# Fitting a minibinder to a bacterial nucleotidyltransferase domain

The surface this binder covers, on a bacterial nucleotidyltransferase domain-containing protein, consists of short strands flanked by helices and loops. It mixes aromatic and aliphatic side chains with charged ones. The binder is a helical protein of 93 residues, and its fourth helix supplies most of the starting interface. The structures here are models, so every effect on binding is a prediction too.

Target sequence: MSRLPTGKCSRIGYCRMKTRRAQMETKTSDIYDIVSSLLTCDPYRIVLFGSHALGTEETGSDIDLLVILDSEVISQTYEERMQRRLVVRKRIEAINRLVPIDLIVYTKAEYELLQRHGTSFLNEIESLGKILYEKAS

Starting binder: QKKIDTEELKKMLKEAKKDMKKEAKESGYEYKIFKQVIKQFIQMLEELDGDKNAEELLSVLMKIEDKFSGKTSSAVNYFFENIKLILLIAISR

Predicted complex (target, then binder):
């Protein structure tokens, strides 16, 4: 990003005129590559949500993903949960350099706890999201 | 009723705020909403007595979430869900 202290430079203008975001339009092949890369984390379910799931995405829109891992572990601290998220994010790091990805990660046990409470955010994802992968029972 | 250590919760909120800044794009609108949510939650924590009931805090958080319903990004909603999870774990123990 072109955030120099002066707030003005040719690189700021160059970055704004650069078509990097337009050239990084999300493609169906990118979603397949993302799912393939995530399989090594032993996911239980991967859900696409947000604008890409609704077909309303604009150029440069984030791919919004919910990844539920096949695990009964309940993280005891916020930091432990964020470390698990980092592990998952590293699986898609190469693709994420080209396409912006917004990643939400829970274990199955954590997701079930939130789901039993009935949060409006997760209910929206379940009703409007697209399941990209679901582990067979 | 399970009680939450207020200082530990404030520490967790500060860490979540740092993570939110790194992950969220600092558009004026998204970040302003996030800051308002954090400010209101901290303010409500300071108005309560020293002993905080996890169920009461969850109720407060859900009221704040409802107030901003439809105005929040997925990053802000993820923050809400992470705090809910902390409280739900405390309730389940």
């Amino acid at each position: 990003m072109s955030r120099l202290p002066t707030g003005k430079c040719s690189r700021i203008g160059y970055c704004r005129m650069k078509t990097r975001r337009a050239q990084m339009e999300t493609k169906t092949s990118d979603i397949y590559d993302i799912v393939s890369s995530l399989l090594t984390c032993d996911p239980y379910r991967i859900v696409l949500f947000g604008s890409h799931a609704l077909g309303t995405e604009e150029t440069g829109s984030d791919i919004d993903l919910l990844v539920i891992l096949d695990s009964e572990v309940i993280s005891q601290t916020y930091e432990e949960r964020m470390q698990r998220r980092l592990v998952v994010r590293k699986r898609i790091e190469a693709i994420n350099r080209l396409v912006p990805i917004d990643l939400i990660v829970y274990t199955k046990a954590e997701y079930e706890l939130l789901q039993r409470h009935g949060t409006s955010f997760l209910n929206e994802i379940e009703s409007l999201g697209k399941i990209l992968y679901e582990k067979a029972s | 009723q399970k009680k939450i250590d207020t200082e530990e919760l404030k520490k967790m909120l500060k860490e979540a705020k740092k993570d939110m800044k790194k992950e969220a794009k600092e558009s004026g609108y998204e970040y302003k909403i996030f800051k308002q949510v954090i400010k209101q939650f901290i303010q409500m924590l300071e108005e309560l007595d020293g002993d905080k009931n996890a169920e009461e805090l969850l109720s407060v958080l859900m009221k704040i979430e409802d107030k901003f319903s439809g105005k929040t990004s997925s990053a802000v909603n993820y923050f809400f869900e992470n705090i809910k999870l902390i409280l739900l774990i405390a309730i389940s123990r």

Each candidate mutates the binder and is compared with the best design so far, which it replaces only if it ranks higher.

## The fourth helix

Q: What happens with aspartate in place of Tyr78, glutamine in place of Lys84 and phenylalanine in place of Ile89?

A: The candidate ranks far lower, with no reliable binding pose. The binder's Tyr78 had rested against target Met82, Arg85, Ile104 and Tyr106 and hydrogen-bonded to the Val105 backbone. A small, charged aspartate probably cannot fill that space, though the changes at Ile89, beside target Ile74, and the lightly engaged Lys84 may also matter.

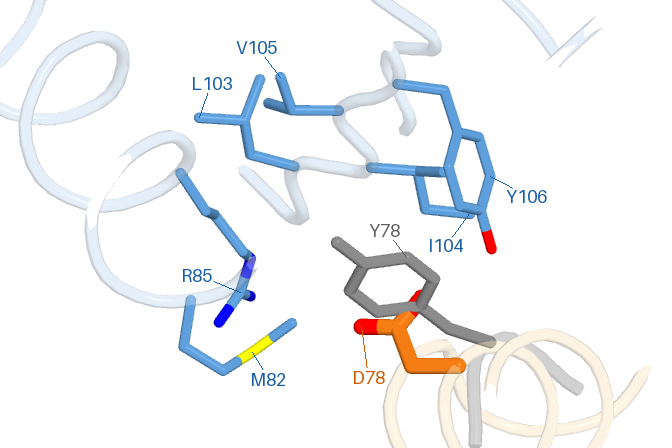
Aspartate in place of Tyr78, overlaid on the earlier pose near target Met82, Arg85, Ile104 and Tyr106, with the old side chain gray, the new one orange and target residues blue. These views use one predicted model apiece and draw its polar contacts as dashes; the discussion ignores those that don't recur across predictions.

Q: How about threonine in place of Ser74 and glutamine in place of Glu81?

A: The calculation favors this pair, and both carry forward. Threonine keeps serine's hydrogen bond to target Asp64 and, with its extra methyl group, also meets Phe49, Asp102 and Ile104. Glutamine loses the interactions with target Thr119 but lies against Leu114 and Phe121, greasy neighbors that plausibly prefer a neutral side chain.

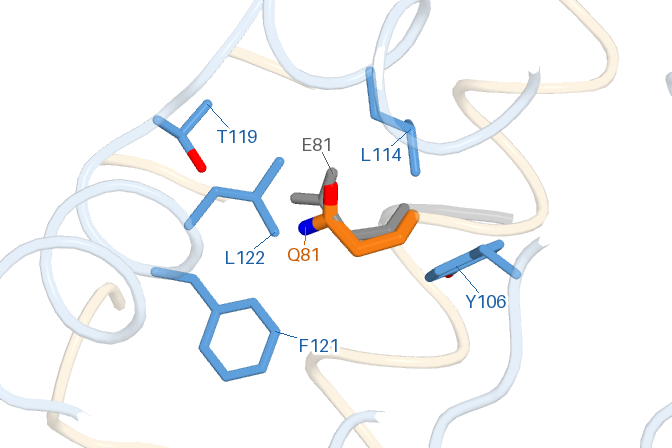
Glutamine in place of Glu81, with target Leu114, Thr119 and Phe121.

## The first helix

Q: What comes of lysine in place of Glu15 and valine in place of Ala16?

A: This is a better predicted binder, and it becomes the best design so far. Neither old residue touches the target consistently in the preceding model, whereas both new ones lean on target Tyr78. The binder's Asp19 also gains a hydrogen bond to that tyrosine, and its Lys25 a salt bridge to target Asp62. Fuller coverage of the ring may explain the gain.

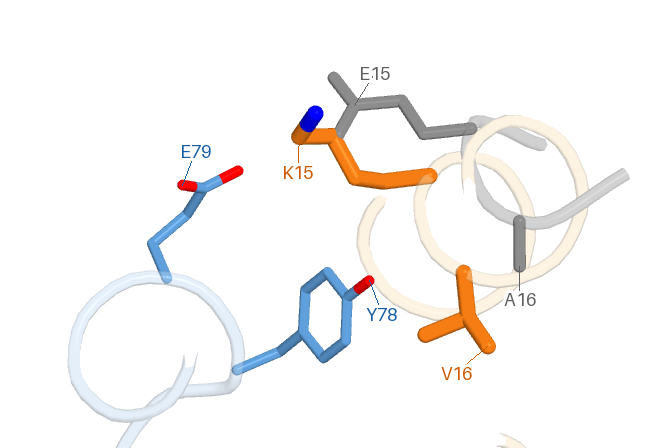
Lysine in place of Glu15 and valine in place of Ala16 near target Tyr78 and Glu79, with the old binder overlaid on the new pose.

## Around target Phe121 and Leu114

Q: What about tyrosine in place of Asn77 and arginine in place of Gln81?

A: Binding becomes much less likely, by the model, which finds no dependable placement. Both original residues sit against target Phe121. Two larger side chains may crowd it, and arginine brings a charge close to target Leu114.

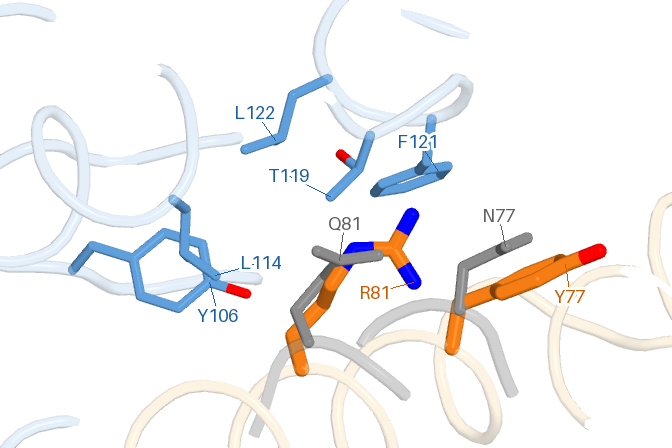
Arginine in place of Gln81 and tyrosine in place of Asn77, with target Leu114, Thr119 and Phe121.

Q: How does the design fare with lysine in place of Glu23 and histidine in place of Leu85?

A: It is strongly disfavored, and its pose becomes uncertain. Glu23 had formed a salt bridge with target Arg85, which lysine would repel. Leu85 had nestled among target Arg81, Tyr106, Glu110, Leu113 and Leu114, a largely nonpolar setting for a polar ring. Either change could be responsible.

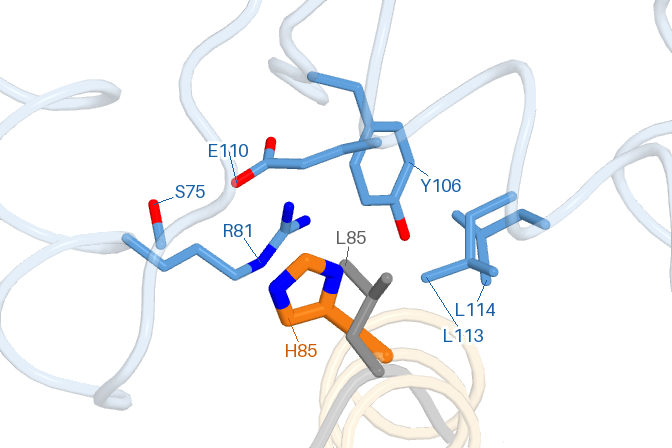
Histidine in place of Leu85, among target Arg81, Tyr106, Glu110, Leu113 and Leu114.

## The target's Ser120 loop and its strands

Q: What is the effect of serine in place of Glu65 and lysine in place of Ser69?

A: The ranking is about the same, so neither is kept. Glu65 had touched target Thr119, and Ser69 had grazed Ser120. Their replacements find no lasting partners, suggesting that these edge contacts contribute little here.

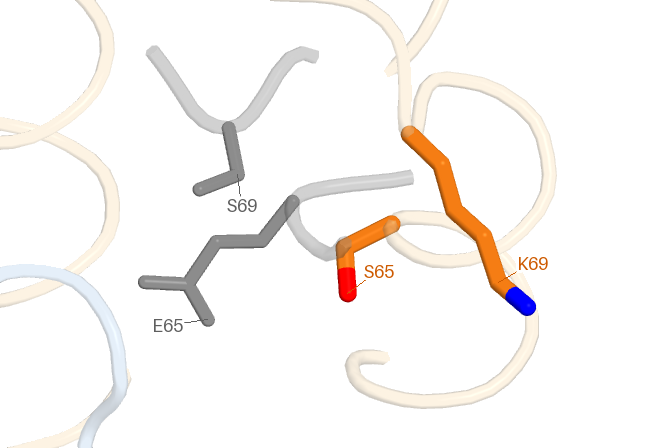
Serine in place of Glu65 and lysine in place of Ser69, with the old binder overlaid on the new pose and no target residue near enough to draw.

Q: And aspartate in place of Glu65, with glutamate in place of Tyr78?

A: The result is a poorer predicted binder. Asp65 hydrogen-bonds to the target's Ser120 backbone, and Glu78 forms a salt bridge with target Arg85. However, the old ring's contacts with target Met82 and Tyr106 disappear, as do the binder's Glu23 bridge to Arg85 and the hold of Lys15 and Asp19 on target Tyr78. The new polar bonds seem not to repay those losses.

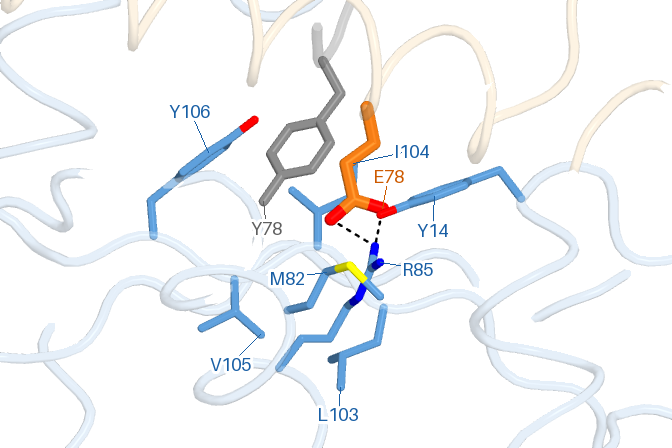
Glutamate in place of Tyr78, near target Met82, Arg85, Ile104 and Tyr106.

Q: What follows from valine in place of Asn77 and tryptophan in place of Tyr78?

A: The calculation has no clear preference, and the best design so far stands. Valine stays on target Phe121 and adds Ile104. Tryptophan retains tyrosine's packing partners and reaches target Arg81 and Val105. The site appears to accept another aromatic ring, but the added contacts bring no evident benefit.

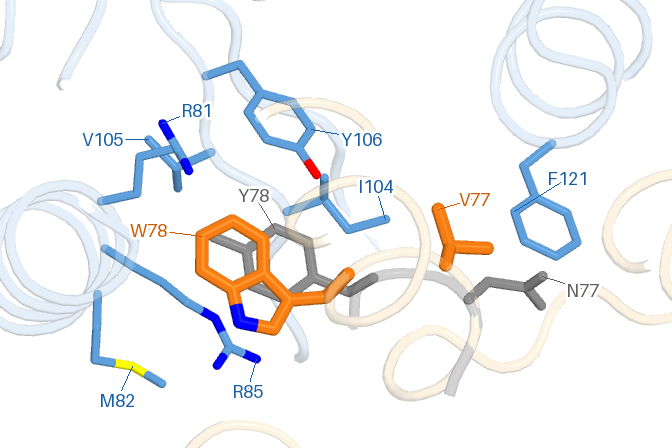
Tryptophan in place of Tyr78 and valine in place of Asn77, with target Arg81, Met82, Ile104, Tyr106 and Phe121.

## Around target Tyr78

Q: How do glutamine in place of Leu48 and glutamine in place of Asn82 perform?

A: Together they rank higher, and both are retained. Position 48 lies in a loop, with no regular target contact before or after. Gln82, one methylene longer than asparagine, stays on target Tyr78 while reaching Met82 and hydrogen-bonding to Arg81. That reach is a plausible explanation, although an indirect effect from position 48 remains possible.

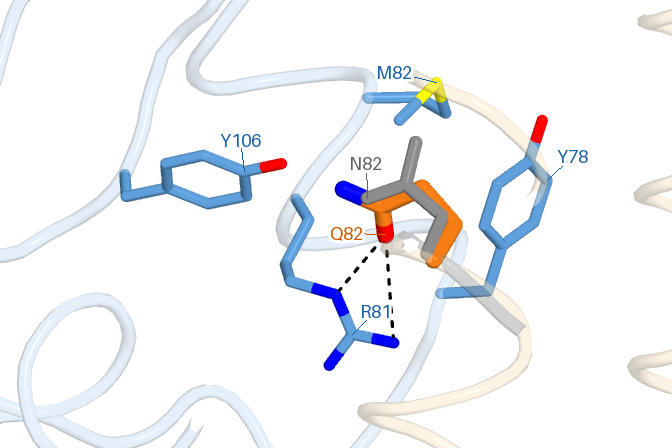
Glutamine in place of Asn82, with target Tyr78, Arg81 and Met82.

Q: What about histidine in place of Gln82 and glutamate in place of Ile89?

A: This candidate is a far poorer predicted binder. Histidine hydrogen-bonds to target Arg81 and the Tyr78 backbone, but leaves Met82. Isoleucine had packed against target Ile74 and Gln76, whereas glutamate only brushes Gln76. The binder's Lys15 and Asp19 also slip off target Tyr78, so lost packing may outweigh the added polar interactions.

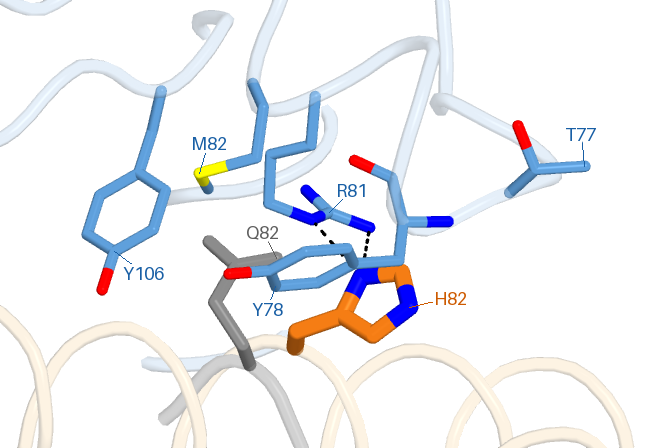
Histidine in place of Gln82, with target Thr77, Tyr78, Arg81 and Met82.

Q: What happens with glutamate in place of Lys15 and leucine in place of Asp19?

A: The design ranks lower. Both old residues touched target Tyr78, aspartate through a hydrogen bond that leucine's side chain cannot make, and neither replacement holds on to the target. The binder's Val16 also leaves that ring and its Glu23 loses target Arg85, suggesting a loosened first helix.

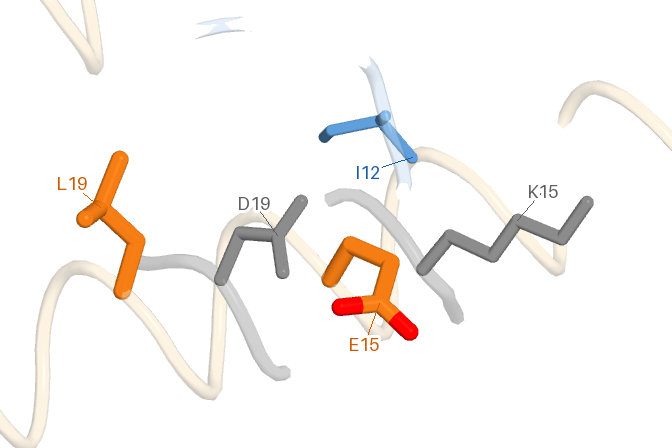
Leucine in place of Asp19 and glutamate in place of Lys15, with the old binder overlaid on the new pose and target Ile12 drawn.

Q: What about leucine in place of Met12, leucine in place of Ile33 and alanine in place of Phe79?

A: The calculation disfavors the trio. Met12 had touched target Thr77, Phe79 had skimmed target Tyr78, and none of the new residues makes steady contact. These small losses do not clearly explain the result. Packing within the binder may matter, since Ile33 had no target partner to lose.

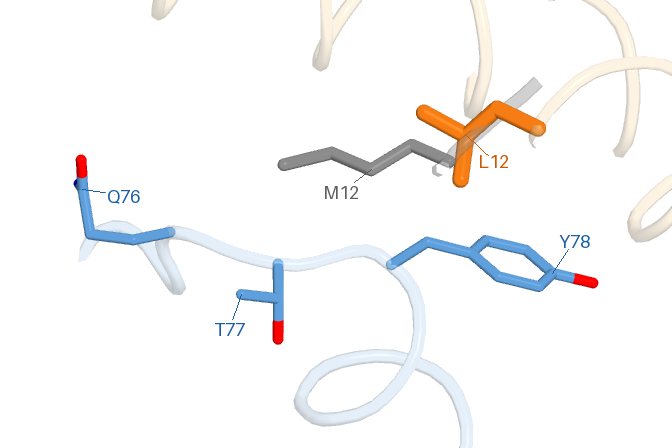
Leucine in place of Met12, near target Gln76, Thr77 and Tyr78.

## The fourth helix and its neighbors

Q: How does the binder fare with lysine in place of Tyr78, histidine in place of Lys84 and tyrosine in place of Leu85?

A: It ranks much lower, and no convincing complex emerges. Lysine trades an aromatic ring for a positive charge beside target Arg85. Tyrosine may be too large for leucine's space among target Arg81, Tyr106 and Leu114, and Lys84 had also leaned on Leu114. The three effects cannot be separated.

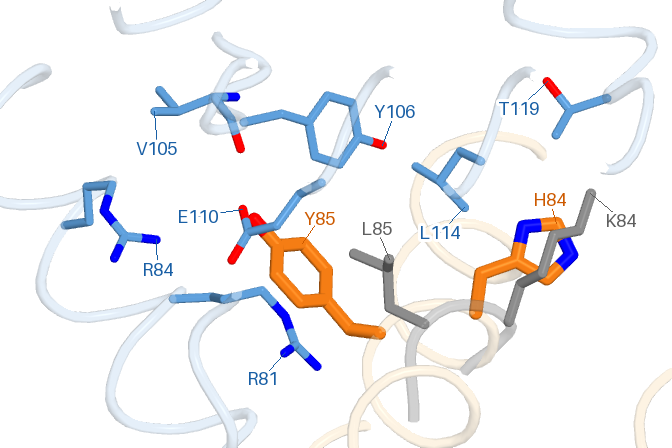
Tyrosine in place of Leu85 and histidine in place of Lys84, overlaid on the earlier pose near target Arg81, Tyr106 and Leu114.

Q: And threonine in place of Gln82, with tryptophan in place of Leu85?

A: By the model, this version is far less likely to bind, and its docking is unresolved. Threonine is probably too short to copy glutamine's bond to target Arg81, while tryptophan may overfill the space beside target Tyr106.

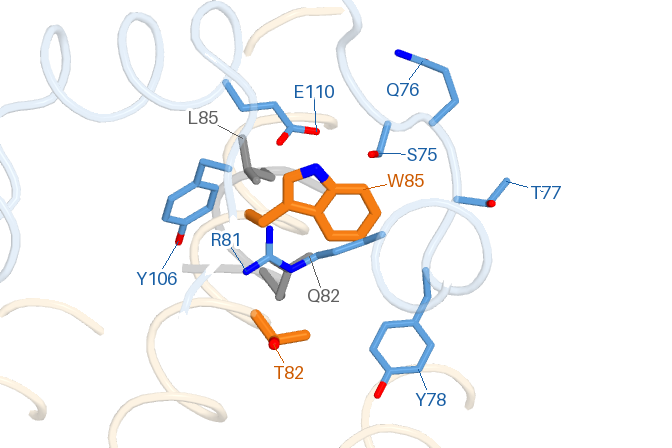
Tryptophan in place of Leu85 and threonine in place of Gln82, with target Tyr78, Arg81 and Tyr106.

Q: What results from arginine in place of Gln82 and alanine in place of Leu88?

A: The pair is heavily disfavored, yielding no trustworthy pose. Arginine puts a positive charge where glutamine had bonded to target Arg81, which could cause repulsion. Alanine shortens a side chain that rested on target Leu113 and His117.

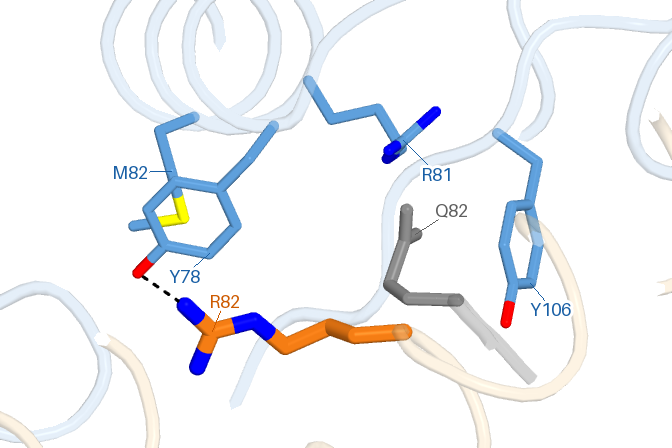
Arginine in place of Gln82, near target Tyr78, Arg81 and Met82.

Q: What about glycine in place of Lys84, aspartate in place of Leu85 and tryptophan in place of Ile89?

A: The ranking falls sharply, and the model cannot place the binder with confidence. Glycine removes the side chain on target Leu114 and tends to weaken helices. Aspartate brings charge into leucine's greasy site, and tryptophan adds bulk beside target Ile74 and Gln76. Any of these could contribute.

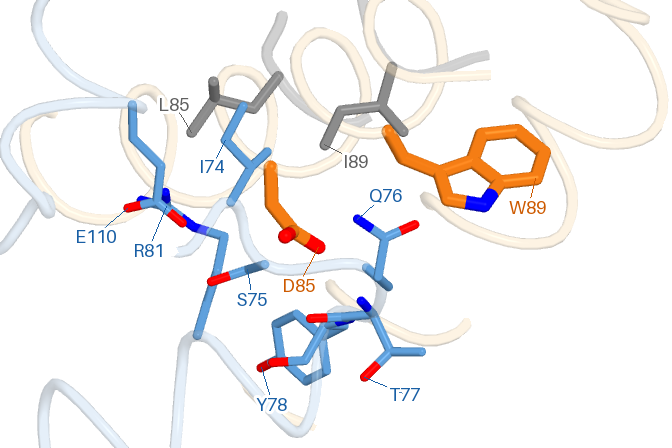
Aspartate in place of Leu85 and tryptophan in place of Ile89, with target Ile74, Gln76, Arg81 and Glu110.

Q: What comes of isoleucine in place of Val16, asparagine in place of Met62 and alanine in place of Leu88?

A: This combination ranks higher and is kept. Isoleucine stays on target Tyr78, joined by the binder's Met12. Asparagine turns methionine's glancing contact into a hydrogen bond with the target's His117 backbone. Alanine still touches target Leu113 and His117, and its smaller size may let the third helix approach, since the binder's Leu58 now meets His117. Alanine's acceptance here points to arginine as the likelier problem in their earlier pairing.

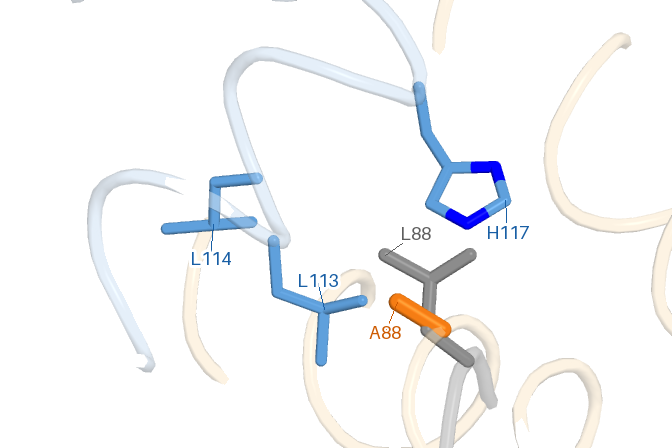
Alanine in place of Leu88, with target Leu113, Leu114 and His117.

## The whole interface

That candidate is the best overall, a far better predicted binder than the start, with a confidently modeled interface. Its new residues are Lys15, Ile16, Gln48, Asn62, Thr74, Gln81, Gln82 and Ala88.

Final binder: QKKIDTEELKKMLKKIKKDMKKEAKESGYEYKIFKQVIKQFIQMLEEQDGDKNAEELLSVLNKIEDKFSGKTSTAVNYFFQQIKLILAIAISR

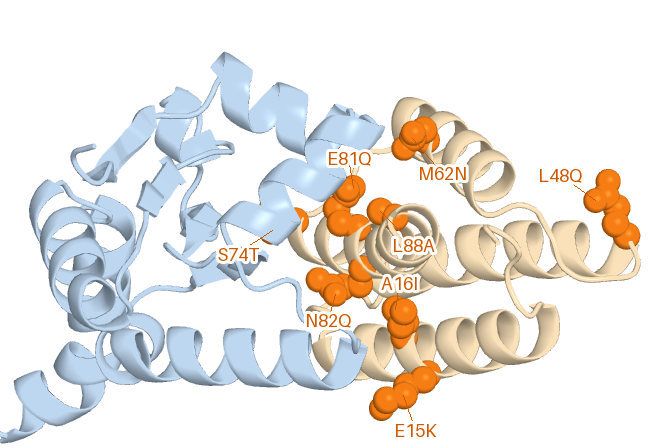
The final complex, with the target pale blue, the binder pale orange and side chains that differ from the start as orange spheres.

Because mutations came in groups, individual preferences are inferences. The predictions favor an aromatic ring at binder position 78, against target Met82, Arg85, Ile104 and Tyr106. They also favor aliphatic residues at binder positions 85 and 89: leucine beside target Tyr106 and Leu114, and isoleucine on target Ile74.

Around that core, the model prefers modest, neutral side chains: threonine at 74 by target Asp64, glutamine at 81 on target Phe121, glutamine at 82 by target Arg81, and asparagine at 62 and alanine at 88 near target His117. Target Tyr78 is best covered by the binder's Met12, Lys15, Ile16 and Asp19, with Glu23 paired to target Arg85.

The changes to avoid, according to the predictions, are charges at binder position 78, rings or negative charges at 85 and 89, arginine at 81 or 82, and mutations that pull the first helix off target Tyr78.